Researcher: Which surface does this nanobody cover on its target, the gamma-butyrobetaine hydroxylase-like N-terminal domain-containing protein from Pseudomonadota?

Target: MTPQSDTPKVTGLKLKRKSRQLEISFDNGQQFTLSCELLRVYSPSAEVHGHGNPVLVTHKKNVNINAITPVGNYAVKLVFDDGHDTGLYSWKVLYDLASNQVDLWENYLARLRAAKASREPLIDMAVKYHT

Starting nanobody: EVQLVESGGGVVQPGGSLRLSCAASGFTFSTNSMYWYRQAAGIERELIASISSRDLAYYVDSVKGRFTISRDNSENTMYLQMNSLRAEDTGLYYCAKNKEDLNGILIIDDDIIDVWGQGTLVTVSS

Modeller: It covers a strand edge, from target Thr11 to Leu15, the following loop at Arg17, and a hydrophobic patch formed by Ile68, Pro70 and Trp91. Numbering is sequential along each chain. None of these binders has been made or tested, so structures and binding effects alike are predictions. Each trial is compared with the parent, the best design so far.

Researcher: What does Y58T+L106W do?

Modeller: It is predicted to bind more weakly. In the parent, CDR2's Tyr58 grazes target Lys14, and CDR3's Leu106 forms backbone hydrogen bonds with target Thr11 and Leu13. The variant has no reliable pose, and either mutation could be responsible.

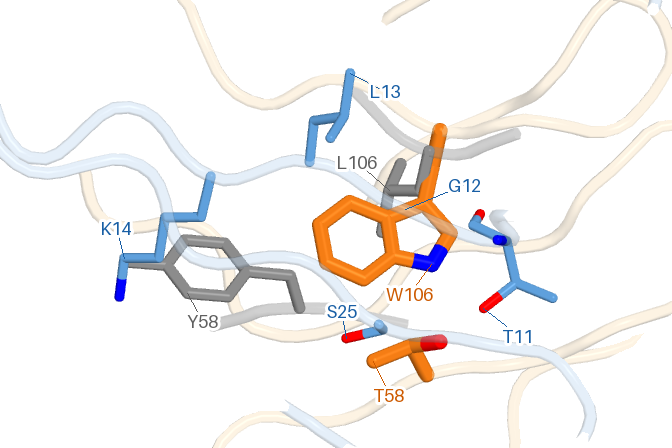
Y58T+L106W near target Thr11 to Lys14, with old side chains gray, new ones orange and target residues blue. Only one of the repeated predictions is pictured each time, with dashes for its possible hydrogen bonds; the description keeps to bonds found in a majority of the models.

Researcher: And E100Q+L106A, both in CDR3?

Modeller: Predicted binding is weaker. Binder Glu100 has no stable target contact, so I suspect the truncation of Leu106 in the paired strand. The variant cannot be placed confidently, however, and neither mutation is isolated.

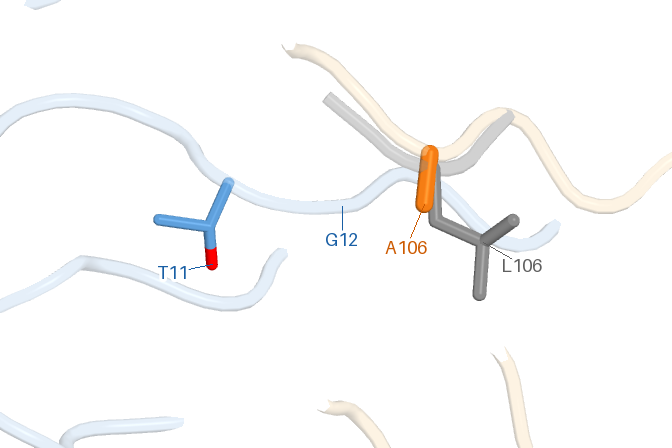
L106A beside target Thr11 and Gly12.

Researcher: How about L56Y+L102S?

Modeller: This variant is predicted to bind far more tightly and becomes the parent. In CDR2, Leu56 only brushes target Thr11, whereas Tyr56 packs against it. In CDR3, Ser102 gives up most of leucine's contact with target Pro70. The broad ring may cover threonine better, but the credit belongs to the pair.

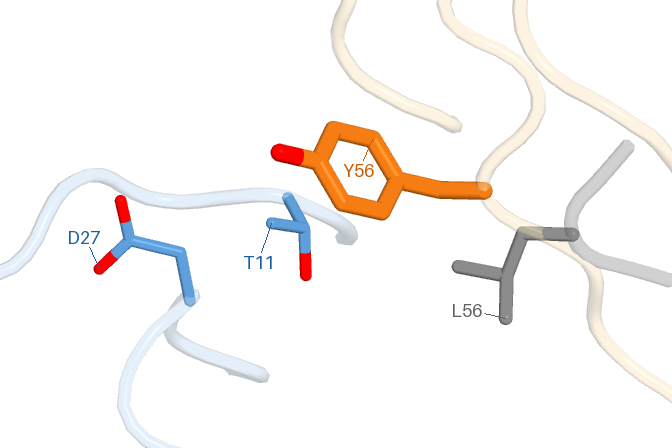
L56Y beside target Thr11 and Asp27.

Researcher: What follows from E100G?

Modeller: It is expected to bind more weakly. Neither residue touches the target consistently, yet binder Tyr58 loses the packing it has on target Lys14 in this parent. Glycine may loosen CDR3, with effects that reach other loops.

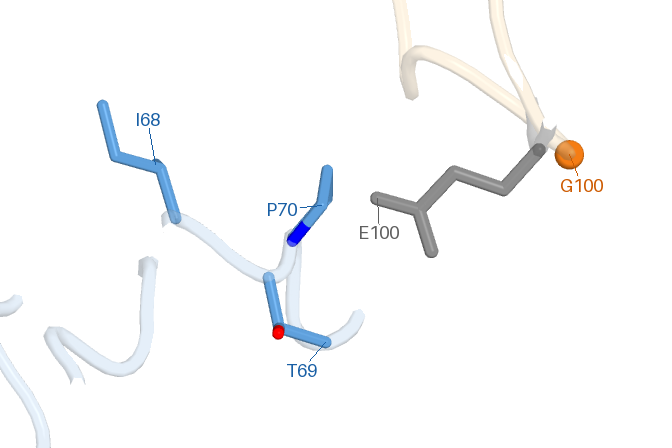
E100G with target Ile68, Thr69 and Pro70.

Researcher: What about I105Y+I108F in CDR3?

Modeller: The prediction is far weaker binding. The parent's Ile105 rests against target Thr11 and Trp91, while its Ile108 packs on target Lys14 and pairs its backbone with Leu13 and Leu15. With both aromatic, no dependable pose emerges; one or both rings may be too bulky.

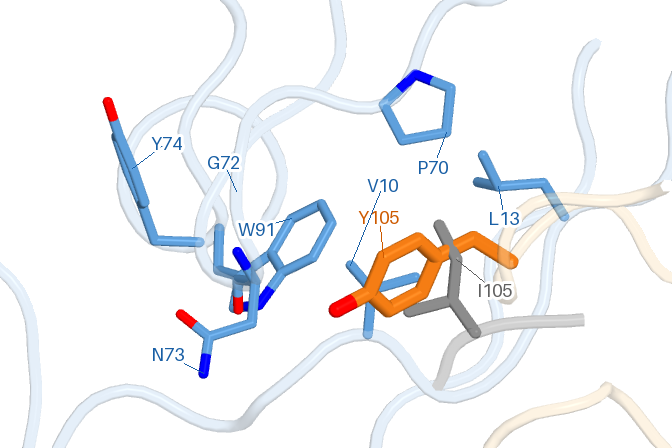
I105Y near target Leu13, Pro70 and Trp91.

Researcher: And I107S, in the same loop?

Modeller: It is predicted to bind far more weakly. Binder Ile107 lies against target Ile68 and Pro70, and the serine variant has no trustworthy placement. A small polar side chain probably cannot cover that nonpolar surface.

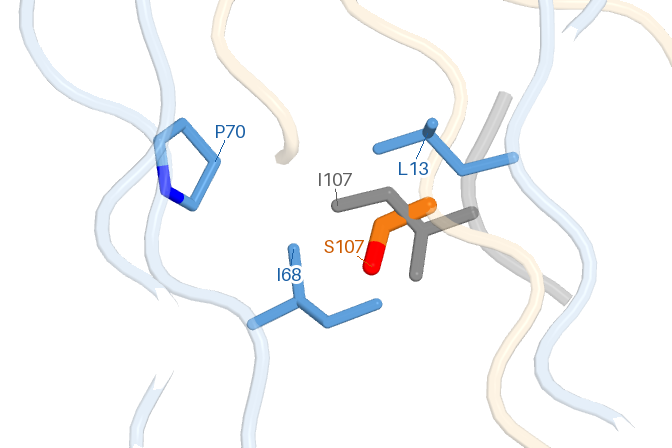
I107S facing target Leu13, Ile68 and Pro70.

Researcher: What happens with D109S, further along CDR3?

Modeller: Predicted binding is essentially unchanged, so the parent keeps Asp109. Both residues pack against target Leu15, and serine replaces the salt bridge to target Arg17 with a hydrogen bond. A neutral polar partner seems sufficient here.

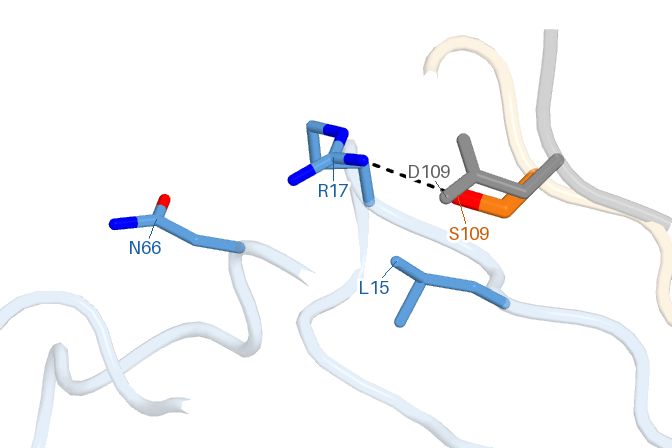
D109S with target Leu15, Arg17 and Asn66.

Researcher: How does A57T+D111A fare?

Modeller: It is predicted to bind more tightly, and both mutations carry forward. CDR2 position 57 has no lasting target contact before or after. In CDR3, Asp111's salt bridge with target Arg17 gives way to a faint touch from alanine. These contacts do not explain the gain, though exposed salt bridges often contribute little because water competes for both charges.

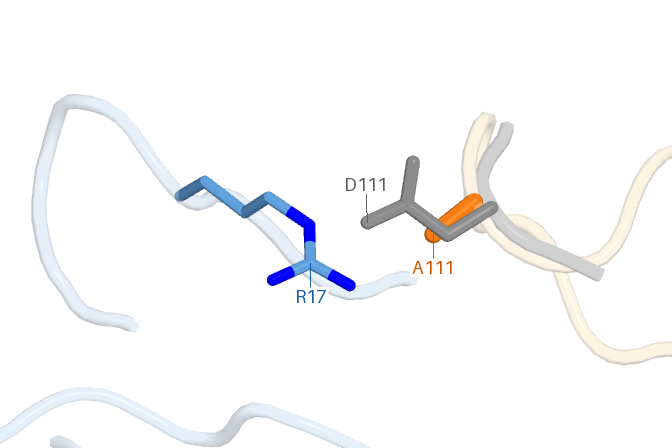
D111A beside target Arg17.

Researcher: What about I107W+I108Y?

Modeller: Modelled binding is far weaker. The parent's isoleucines fit against target Ile68, Pro70 and Lys14, but this variant finds no convincing pose. The large rings may crowd the interface and hold the pairing backbones apart.

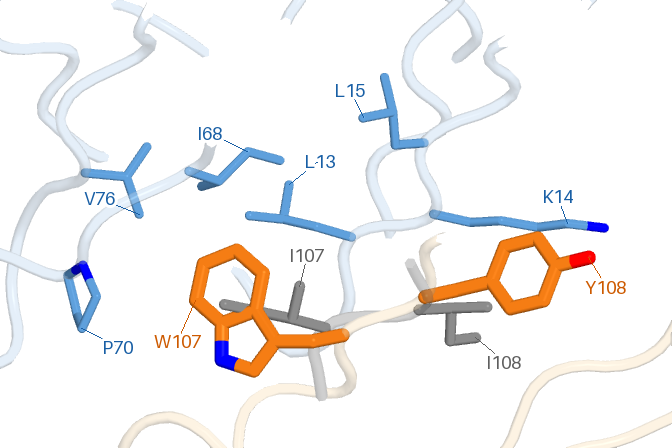
I107W+I108Y near target Leu13, Lys14, Ile68 and Pro70.

Researcher: And I108E alone?

Modeller: It is predicted to bind far more weakly. Glutamate keeps the backbone bonds to target Leu13 and Leu15 and still packs on Lys14, so the contacts leave the loss unexplained. No salt bridge to that lysine appears. Isoleucine, being beta-branched and nonpolar, may better support a strand and suit the lysine's hydrocarbon stem.

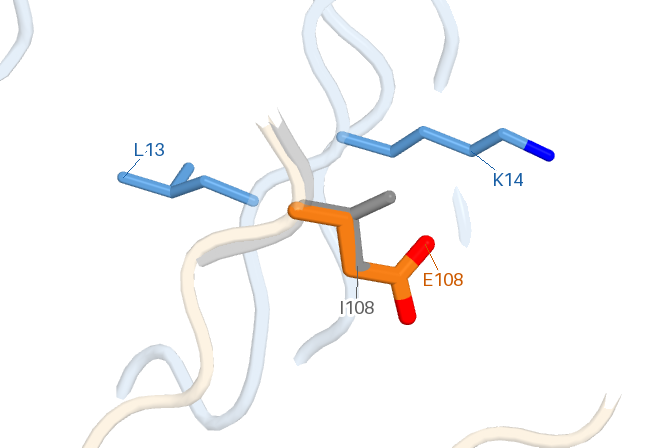
I108E beside target Leu13 and Lys14.

Researcher: What does Y56I+L106H give?

Modeller: Much weaker predicted binding. Binder Ile56 still packs on target Thr11, while His106 retains the backbone bonds and adds contact with target Gly12. The cause is not evident from these contacts; losing tyrosine's ring or partly burying a polar histidine could each be costly.

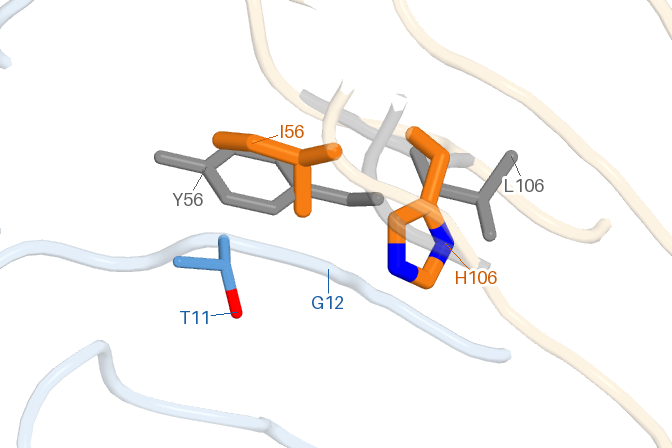
Y56I+L106H around target Thr11 and Gly12.

Researcher: How about N98P, at the start of CDR3?

Modeller: The variant is predicted to bind more tightly and takes over as parent. Neither asparagine nor proline makes steady contact with the target, so the effect is presumably indirect. Proline restricts the backbone and may favor the loop's bound shape.

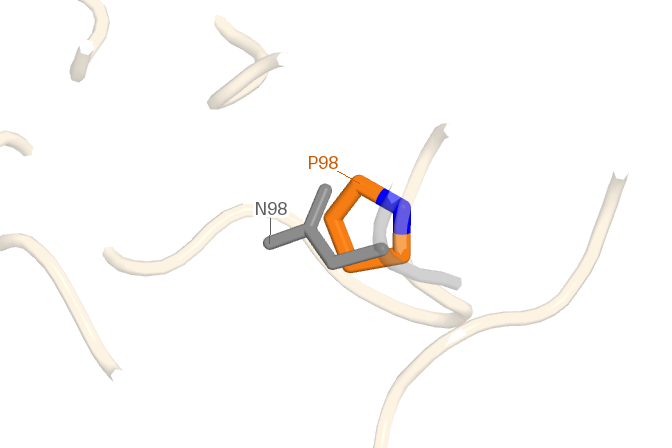
N98P, with no target residue near enough to be drawn.

Researcher: What comes of I105D+L106V?

Modeller: It is expected to bind far more weakly, and the pose changes. Binder Asp105 loses isoleucine's packing on target Trp91 and only skims Leu13 and Pro70. Binder Val106 packs on target Leu13 and Ile68 instead of making leucine's backbone bonds. A charge beside the hydrophobic patch may displace the loop, although valine could contribute.

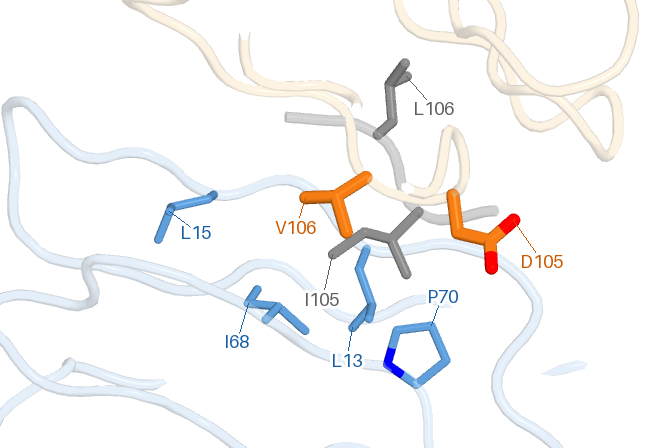
I105D+L106V near target Leu13, Ile68 and Pro70, with the parent laid onto the new pose.

Researcher: And N103G+I107L?

Modeller: The pair is predicted to bind more weakly. In the parent's CDR3, Asn103 packs on target Pro70 and Gly72 and hydrogen-bonds to the Gly72 backbone; glycine hardly reaches either. Binder Leu107 keeps target Ile68 but trades Pro70 for Leu13, which binder Ile105 now also contacts. The added packing apparently fails to repay the losses around Pro70.

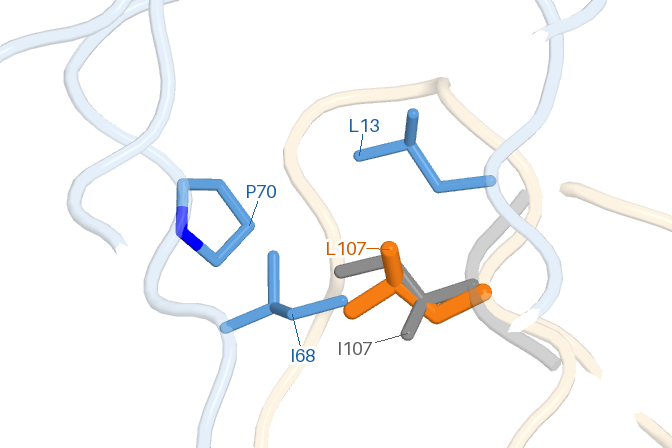
I107L among target Leu13, Ile68 and Pro70.

Researcher: What about Y58R+I107V?

Modeller: Computed binding is far weaker. The parent's Tyr58 packs against target Lys14 and hydrogen-bonds to it. Arginine gains a salt bridge to target Glu23 and a hydrogen bond to Gln31, but brings its positive charge close to Lys14. The shorter Val107 keeps target Ile68 and loses Pro70. Repulsion, lost packing or both may outweigh the new bonds.

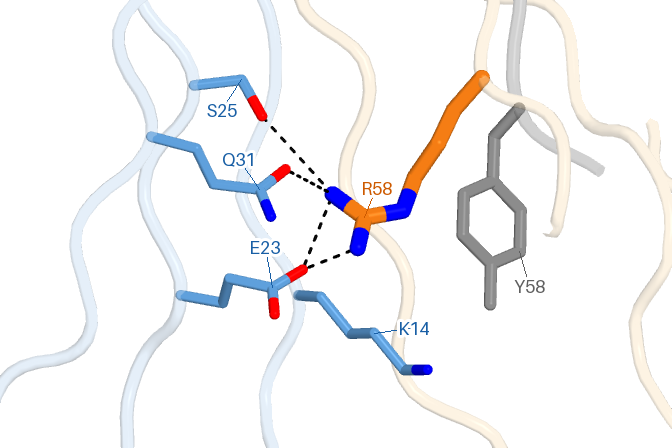
Y58R with target Lys14, Glu23 and Gln31.

Researcher: Which design is best overall?

Modeller: The one carrying L56Y+A57T+N98P+L102S+D111A. It is predicted to bind far more tightly than the start, with a confidently modelled interface.

Its sequence: EVQLVESGGGVVQPGGSLRLSCAASGFTFSTNSMYWYRQAAGIERELIASISSRDYTYYVDSVKGRFTISRDNSENTMYLQMNSLRAEDTGLYYCAKPKEDSNGILIIDDAIIDVWGQGTLVTVSS

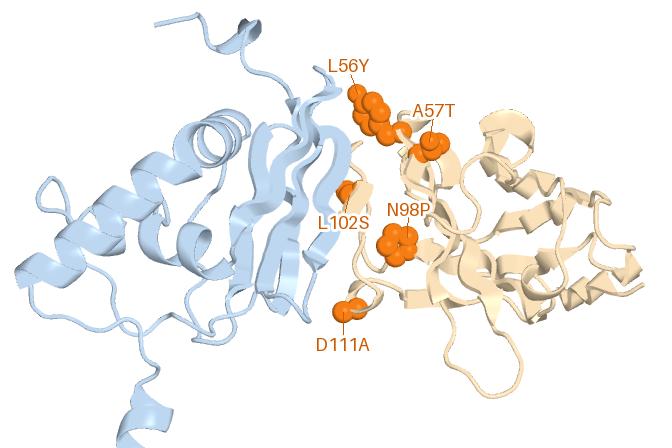
The final complex, with the target pale blue, the binder pale orange and side chains that differ from the start as orange spheres.

Researcher: So what does this target want from a binder?

Modeller: The predictions favor a CDR3 strand whose Leu106 and Ile108 pair with the backbone of target Thr11, Leu13 and Leu15. Medium-sized aliphatic side chains suit this stretch, with Ile105 on target Trp91 and Ile107 on target Ile68 and Pro70. Around it, they favor Asn103 bonding to target Gly72, tyrosines at 56 and 58 against target Thr11 and Lys14, and aspartate or serine at 109 for target Arg17. Proline suits binder position 98, while the salt bridge from 111 appears dispensable.

They disfavor glycine at 100 and, across 105 to 108, aromatic, charged or smaller replacements. A positive charge facing target Lys14 also looks unfavorable. Many of these preferences rest on paired mutations, so the clearest warnings are serine at 107 and glutamate at 108.